# Fitting a minibinder to a Comamonas DUF4265 protein

The surface this minibinder covers on its target, a DUF4265 domain-containing protein from Comamonas, is built around a helical stretch near the C-terminus, where hydrophobic side chains lie among charged ones. The target's N-terminal residues and a nearby loop complete the site.

Target sequence: MAVWQFDLLFIPRDGHLPVRAQECFDASTFSSHEASVAQVWLLDRLGEPDEMMDDWFVYGSTAGNRVDVVLDEALEEGISARIDARSRDSEFVNRICDLCKLLEAKLFSVELWRLAEASPSAIESAFRCSRAAAYIQDPERFLRDAVRPGLTPP

Starting binder, 87 residues: KIFRYSEDDFLLDILLDLIDDKKMFRVFIRLVRSSDHVSSEFKELVEMAGDNPEEFREFVTESKEKNGKKLTVEQVIEEYERYIENQ

Computed backbone of the complex, before any changes:
């Protein structure tokens, strides 16, 4: 994940809250049927996916704003959105919200360790707290802080 | 679903992300070199990358095209040393 990228994980609304352990965490995922519904919807709205590897589908701009659907449990299984701070797009944010409605999902930022409501204002509020927003605003300060001890762990 | 993170992974990601931004790449190299808080292993990689930035950039570009799996700092050092020897 690049320094200008901000990720949001889709989790089932009635799924368990993410549980953190040391350098990892556990979160609820969607069924294969729910993932298939998402893929049909994403195809229609974001076009043909790029298949990065088996069972890893990327909808949208591979280097930019995108939605990943990963079906392989050996990989980082799940559905996630990636916001590119260099190419902000309000319509993409609307797509994230619409996908949340389709899946009856809530959004979770692993970076910020918090839920975000499925609304443009909540997603924007979370983005403004992100490393990606900080990097775009002042990249040299971001890099200076990165090489110091006590930078926030993920 | 399990996610993993380490501090060396964060700094390595920054280094690899900046290879196409010559100004920020040079800034980051300088900051790493002057820091007392960065691992000696990552400093070693940064010294190698700084010695010939264009060659390092070519290496990273080729490595991204053939490797879908994230490498550790140690693995990047080993792969780049092999790359230099074959040039």
């Amino acid at each position: 994940m690049a320094v200008w990228q901000f990720d949001l994980l889709f989790i089932p609304r009635d799924g368990h809250l993410p549980v953190r352990a040391q350098e990892c965490f556990d979160a609820s995922t969607f069924s294969s049927h729910e993932a298939s519904v998402a893929q049909v919807w994403l195809l229609d709205r974001l076009g043909e996916p790029d298949e990065m590897m088996d069972d890893w589908f990327v909808y949208g701009s591979t280097a930019g704003n995108r939605v990943d659907v990963v079906l392989d449990e050996a990989l980082e299984e799940g559905i996630s959105a990636r916001i590119d701070a260099r190419s902000r797009d309000s319509e993409f944010v609307n797509r994230i919200c619409d996908l949340c409605k389709l899946l009856e999902a809530k959004l979770f930022s692993v970076e910020l360790w918090r839920l975000a409501e499925a609304s443009p204002s909540a997603i924007e509020s979370a983005f403004r707290c992100s490393r990606a927003a900080a990097y775009i605003q002042d990249p040299e300060r971001f890099l200076r802080d990165a090489v110091r001890p006590g930078l926030t762990p993920p | 679903k399990i996610f993993r993170y380490s501090e060396d992974d964060f700094l390595l990601d920054i280094l690899l992300d900046l290879i196409d931004d010559k100004k920020m790449f040079r800034v980051f190299i300088r900051l790493v070199r002057s820091s007392d808080h960065v691992s000696s292993e990552f400093k070693e990689l940064v010294e190698m990358a700084g010695d010939n930035p264009e060659e390092f950039r070519e290496f990273v570009t080729e490595s991204k095209e053939k490797n879908g799996k994230k490498l550790t700092v140690e693995q990047v050092i080993e792969e780049y040393e092999r790359y230099i020897e074959n040039q």

At the start, binder helix 1 runs across target A2, V3, W4, Y135, F142 and A146. Helix 2 follows the target from P139 to V147, and the binder's N-terminal tail lies along target E23 to D26. Every structure and effect on binding here is a computational prediction, not a measurement. Each variant is compared with the reference, the best design up to that point.

## 1. D17M

What happens when methionine replaces the aspartate at position 17, in binder helix 1?

The variant ranks lower and is set aside. D17 touches target A2 and W4 and forms a hydrogen bond with the backbone of target V3. Methionine rests against these same residues but makes no such bond, which suggests that nonpolar contact is a poor substitute for it.

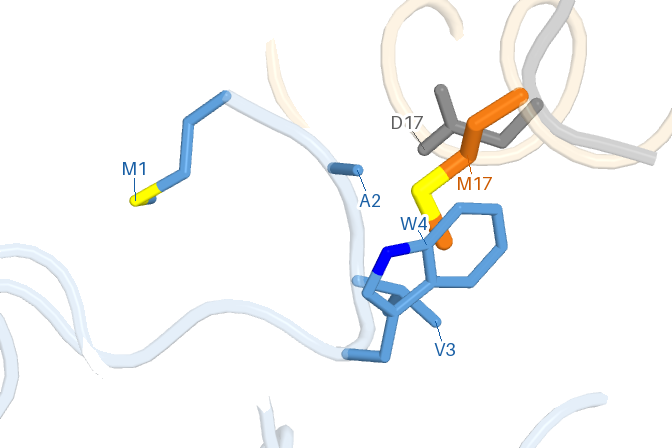
D17M beside target M1, A2, V3 and W4, with the old side chain in gray, the new one in orange and target residues in blue. These views use one predicted model apiece and draw its polar contacts as dashes; some don't hold up in repeat predictions, and the text doesn't count them.

## 2. L18Y/V27A

How does the binder fare with a larger side chain in helix 1 and a smaller one in helix 2?

The predicted loss is large. In the reference, L18 meets target Y135 and L143, while V27 meets target E140. The variant cannot be placed reliably on the target, so there are no new contacts to compare. Tyrosine may crowd its site or alanine may leave a gap, but the two effects cannot be separated.

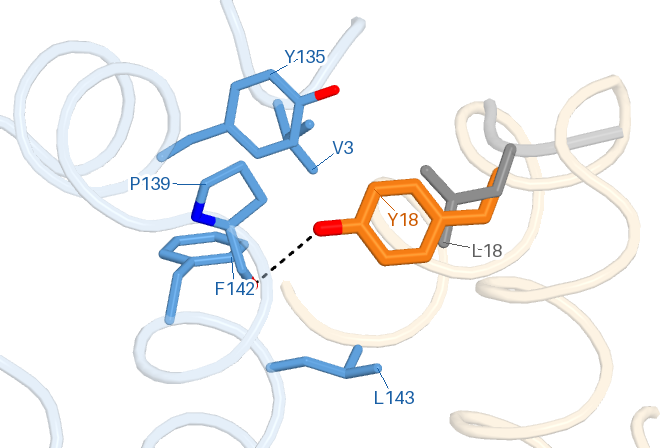
L18Y among target V3, Y135, P139, F142 and L143.

## 3. F28V/V32F

What if a phenylalanine and a valine trade places in helix 2?

The swap is expected to reduce affinity sharply. F28 spans target L143 and V147, whereas valine reaches only L143. F32 makes fuller contact with target V147 than V32 does, but binder L31 loses its own contact there. A ring one turn along the helix apparently cannot stand in for the original.

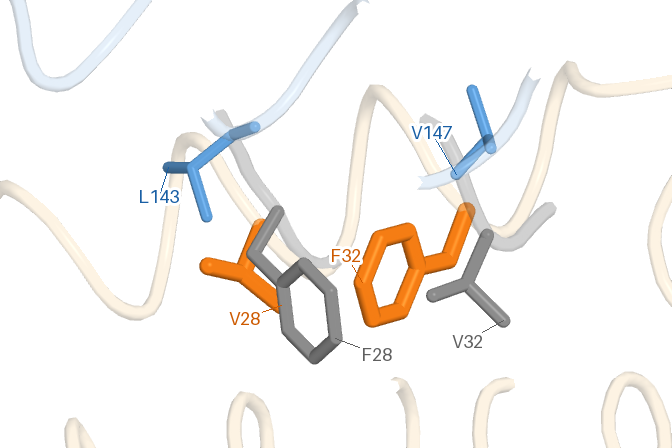
F28V/V32F with target L143 and V147.

## 4. F3Y/D21M

What follows from adding a hydroxyl to the tail's F3 and putting methionine in the loop after helix 1?

The result is a poorer predicted binder. F3 lies against target F25, but tyrosine only grazes target E23 and C24. M21, like the aspartate before it, hardly reaches the target. Binder I2 gains target F25 and binder I14 gains target F142, while binder L18 leaves target Y135. These mixed changes single out neither edit.

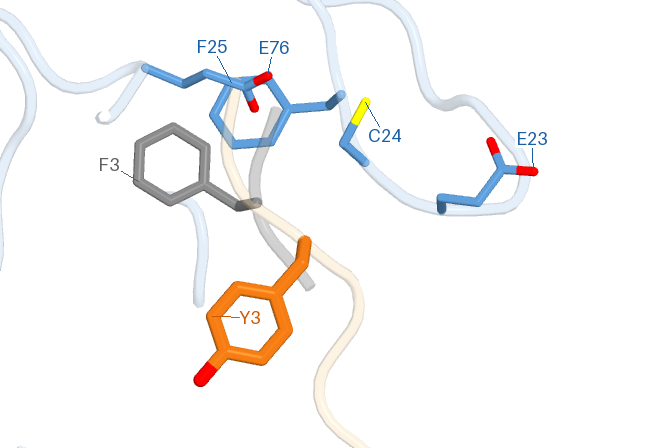
F3Y near target E23, C24, F25 and E76.

## 5. L31K

How does a positive charge at position 31 of helix 2 affect the design?

It ranks far lower. L31 sits against target L143, R144 and V147, and with lysine the binder has no dependable position on the target. Because target R144 and R148 are close by, charge repulsion is a plausible cause, though no reliable structure confirms it.

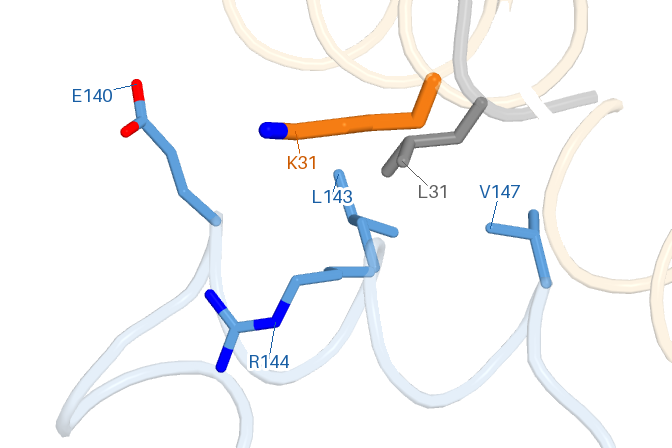
L31K with target E140, L143, R144 and V147.

## 6. M24K

What does lysine do at position 24, earlier in the same helix?

It is predicted to diminish binding. M24 covers target P139 and L143. Lysine keeps only P139 and forms no salt bridge with nearby target E140. Binder L18 also loses target Y135, although binder Y5, D13 and I14 pick up contacts. The likeliest cost is poorer hydrophobic cover around target L143.

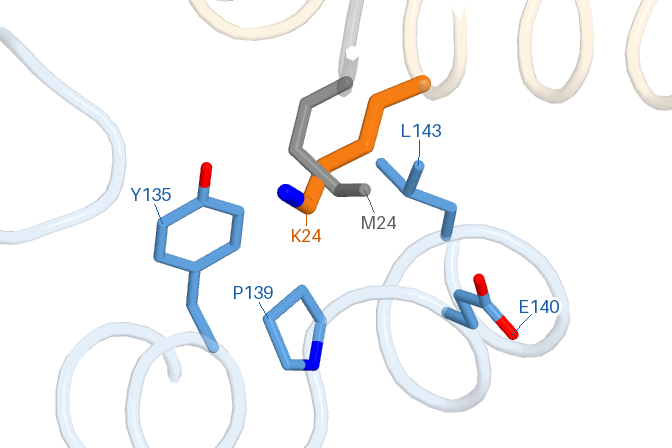
M24K with target Y135, P139, E140 and L143.

## 7. K1V/D17W

What is the effect of valine at the binder's N-terminus together with tryptophan at position 17?

The pair gives a predicted loss. The backbone hydrogen bond from K1 to target D26 disappears, and valine finds no stable partner. W17 reaches target A2, W4 and Y135, but lacks the bond to target V3, and binder L18 parts from Y135. This echoes variant 1, though the tail edit may contribute too.

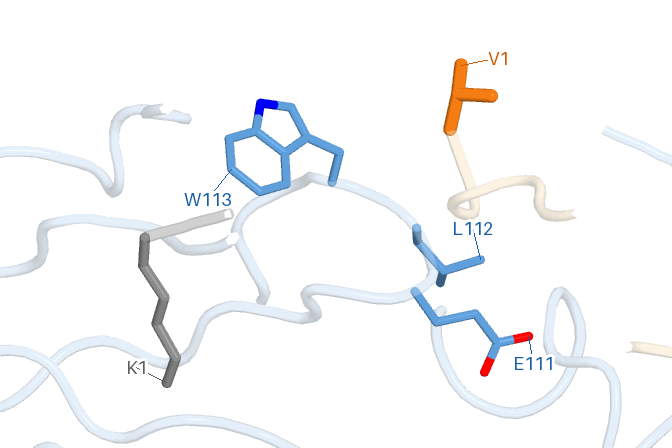
K1V near target E111, L112 and W113, with the old binder overlaid on the new pose.

## 8. K1H/L18F

How do histidine at position 1 and phenylalanine at position 18 compare with the reference?

They make a much poorer predicted binder. H1 exchanges the bond to target D26 for one to the backbone of target E23, and also touches target C24. F18 retains leucine's partners, target Y135 and L143, and binder Y5 gains target P153. The contacts do not explain so large a drop. Variant 2 also puts a ring at position 18, but neither variant tests that alone.

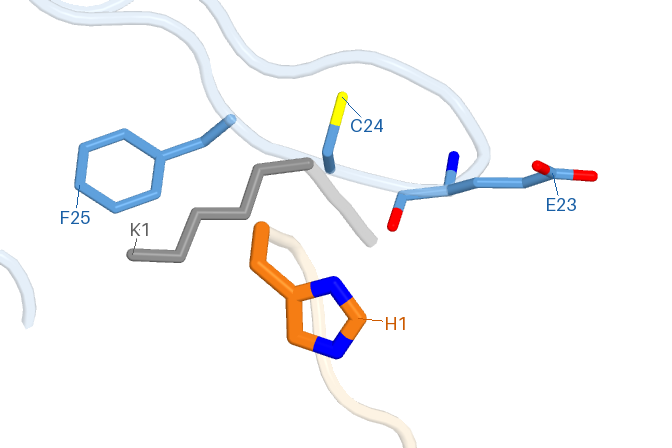
K1H by target E23, C24 and F25, with the old binder superimposed on the new pose.

## 9. D13E

What comes of lengthening the acidic side chain at position 13, in helix 1, by one methylene?

The edit is expected to enhance affinity, and this variant replaces the starting design as the reference. D13 has no lasting contact, whereas glutamate forms a salt bridge with target R131, probably thanks to its longer reach. The binder shifts and its L18 loses target Y135, so that contact is evidently not essential.

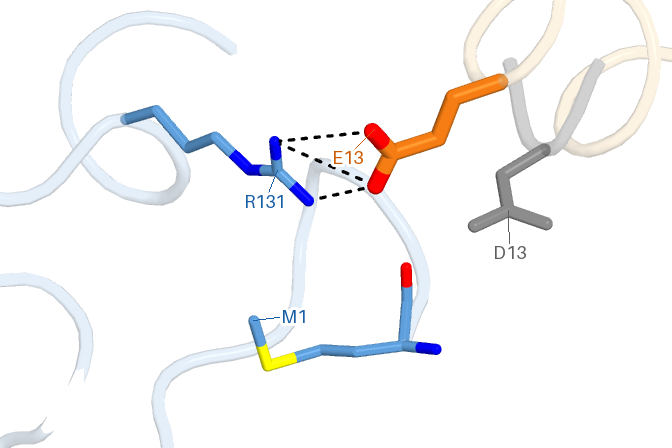
D13E with target M1 and R131.

## 10. D17E/M24R

What if position 17 is lengthened the same way while position 24 becomes arginine?

The variant ranks far below the reference. E17 stays against target A2 and W4 but loses the bond to target V3. R24 keeps target P139 and L143 and forms a salt bridge with target E140. The binder moves, gaining contacts through I2, F3 and I14 and losing those from L11 to target V147 and H37 to target R148. Either edit could be responsible, but a new salt bridge clearly does not guarantee a predicted gain.

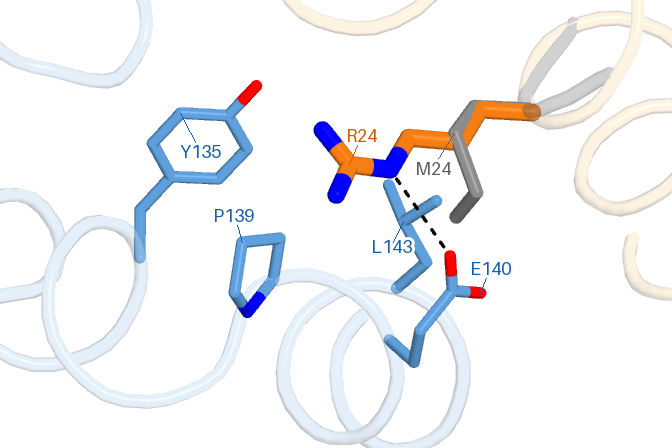
M24R with target Y135, P139, E140 and L143, the old binder laid over the new pose.

## 11. I2K

How does the design respond to lysine at position 2 of the tail?

Predicted binding weakens. I2 has no consistent contact in this reference, and lysine finds target C24. As the binder shifts, its L18 regains target Y135, but its L11 and H37 lose target V147 and R148 respectively. The cost may lie in this repositioning more than at the lysine itself.

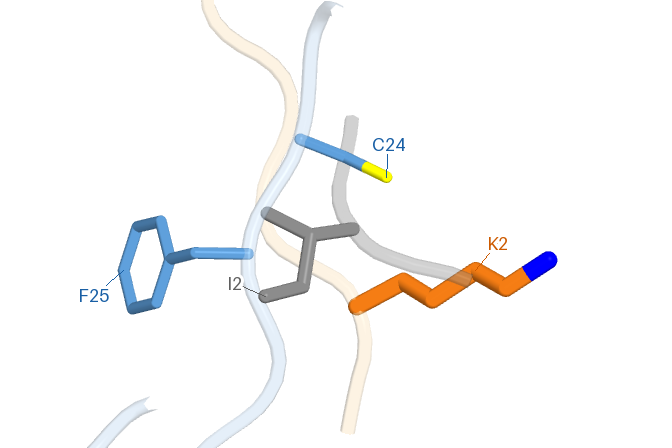
I2K near target C24 and F25, with the old binder overlaid on the new pose.

## 12. E7R

What does reversing the charge at position 7, in helix 1, do?

The ranking is essentially unchanged, and the edit is not kept. E7 only brushes target P149, while arginine donates hydrogen bonds to the backbone of target A146, V147 and R148. Binder F3 and Y5 gain contacts too. However, binder L11 and F28 lose target V147 and binder H37 loses target R148, so the gains and losses may cancel.

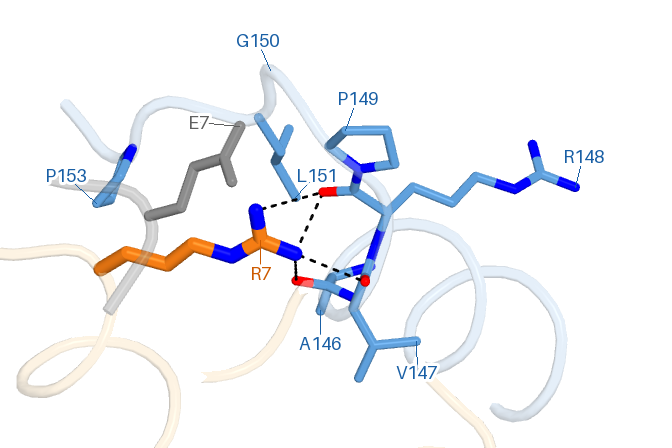
E7R with target A146, V147, R148, P149 and P153.

## 13. F3Y/D17S

What happens when tyrosine at position 3 is paired with serine at position 17?

This is a predicted gain, and both edits enter the reference. Serine preserves the hydrogen bond to the backbone of target V3 while fitting against target A2, V3 and W4. Binder I14 gains target V3 and F142, though binder L11 and F28 lose target V147. Y3 skims target E23 and C24, where F3 has no settled contact. The contacts point toward the small hydrogen-bonding serine, but no variant isolates it.

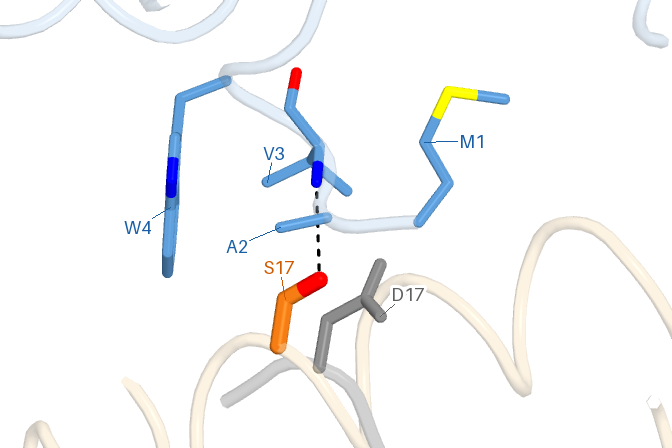
D17S with target M1, A2, V3 and W4.

## 14. Y5E/V27L

How do glutamate at position 5 of the tail and leucine at position 27 of helix 2 fare together?

They are predicted to boost binding, and both are carried forward. Y5 has a hydrogen bond to target R131 and touches target P153, whereas glutamate forms a salt bridge with R131. V27 scarcely reaches target L143, but the longer leucine settles against target E140 and L143. Binder F28 recovers target V147, and binder E13 gains target A2. Charge pairing and fuller packing may both help.

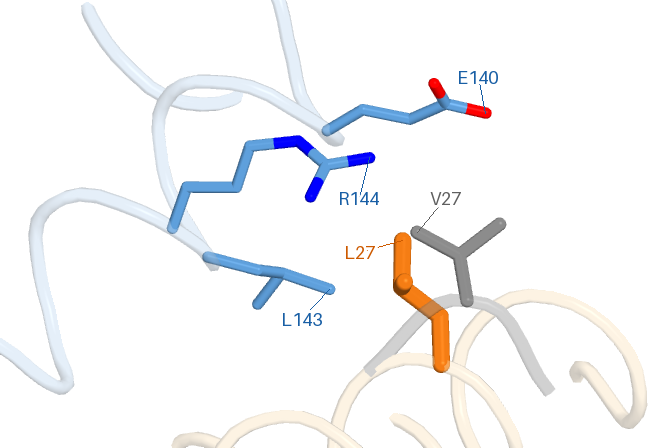
V27L with target E140, L143 and R144.

## 15. K66M/N67D

What is the effect of removing a positive charge from helix 4 and adding a negative one to the adjoining loop?

Predicted affinity stays about level, so the reference stands. Neither position holds a contact with the target before or after, which probably explains the indifference.

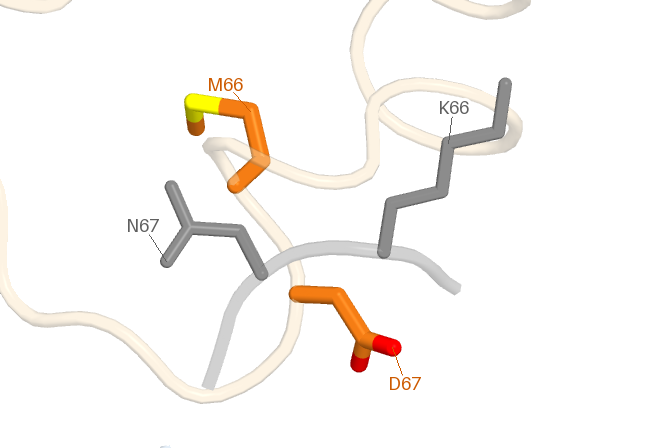
K66M/N67D, with the old binder overlaid on the new pose and no target residue near enough to draw.

## 16. M24L/L31E

What if helix 2 carries leucine at position 24 and glutamate at position 31?

The variant ranks about the same and is not adopted. L24 keeps target P139 and L143 but not E140. E31 gives up target L143 and V147, stays against target R144 and forms a salt bridge with target R148. Binder L27 also loses target L143. The bridge may make up for the lost hydrophobic contact.

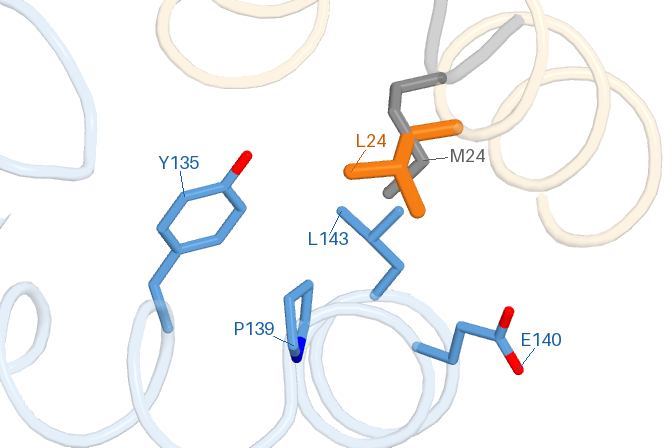
M24L with target Y135, P139, E140 and L143.

## 17. I2K

How does lysine at position 2 behave in the present reference?

It makes no clear predicted difference, and isoleucine stays. I2 now forms a backbone hydrogen bond with target F25 and nestles among target F25, A27, V110 and W113. Lysine only grazes the target loop, but binder K1 takes over the bond to F25, and binder Y3 reaches target R20. The tail seems able to compensate by sliding. Comparison with variant 11 shows that an edit's effect depends on its background.

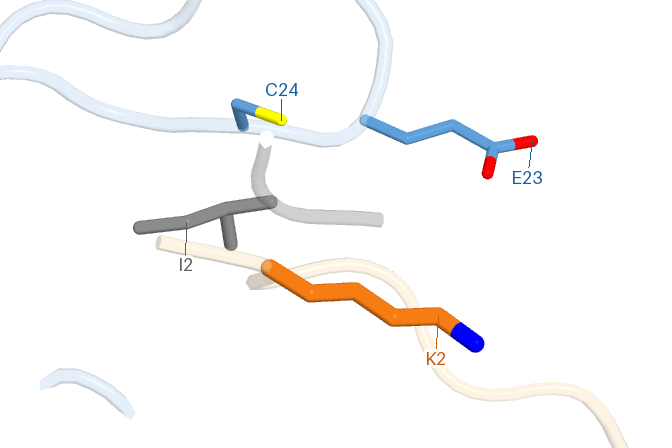
I2K by target E23 and C24, with the old binder superimposed on the new pose.

## 18. L31E

What does glutamate at position 31 do alone?

Expected affinity is about the same, and leucine is retained. As in variant 16, glutamate trades target L143 and V147 for a salt bridge with target R148 while still touching target R144. Set against the large predicted loss with lysine in an earlier reference, this suggests that the sign of the charge matters more here than keeping leucine.

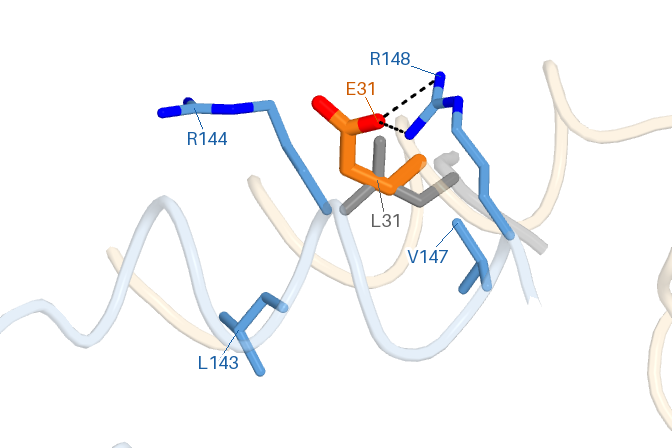
L31E with target L143, R144, V147 and R148.

## The best design and what the target favors

Variant 14 is the best overall. It carries F3Y/Y5E/D13E/D17S/V27L, ranks far above the start and has a confidently predicted interface.

Final binder: KIYRESEDDFLLEILLSLIDDKKMFRLFIRLVRSSDHVSSEFKELVEMAGDNPEEFREFVTESKEKNGKKLTVEQVIEEYERYIENQ

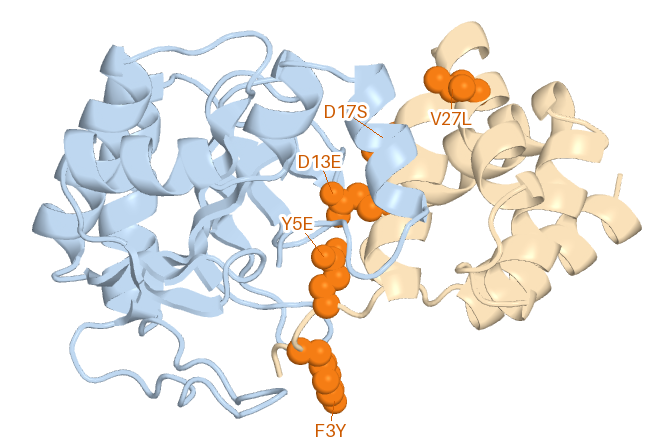
The whole final complex, with the target in pale blue, the binder in pale orange and side chains that differ from the start as orange spheres.

The predictions favor a hydrophobic face over target Y135, P139, F142, L143, A146 and V147. Binder F10, L11, I14 and L18 supply it from helix 1, and M24, L27, F28 and L31 from helix 2, with S35 and V38 closing around target V147. Several of these positions are never edited, so their roles rest on modelled contacts alone.

Around that face, the predictions favor a short polar side chain at binder position 17 that can bond to the backbone of target V3, and glutamates at positions 5 and 13 near target R131. In the final model, binder E5 holds that salt bridge while E13 lies against target M1 and A2. Position 24 accepts methionine or leucine, and position 31 leucine or glutamate. The tail adds backbone hydrogen bonds from I2 and R4 to target F25 and E23.

The predictions argue against positive charge at binder positions 24 and 31, longer side chains at 17 that forfeit the hydrogen bond, and moving the phenylalanine from 28 to 32. Aromatic rings at 18 also look best avoided, though that evidence comes only from paired edits.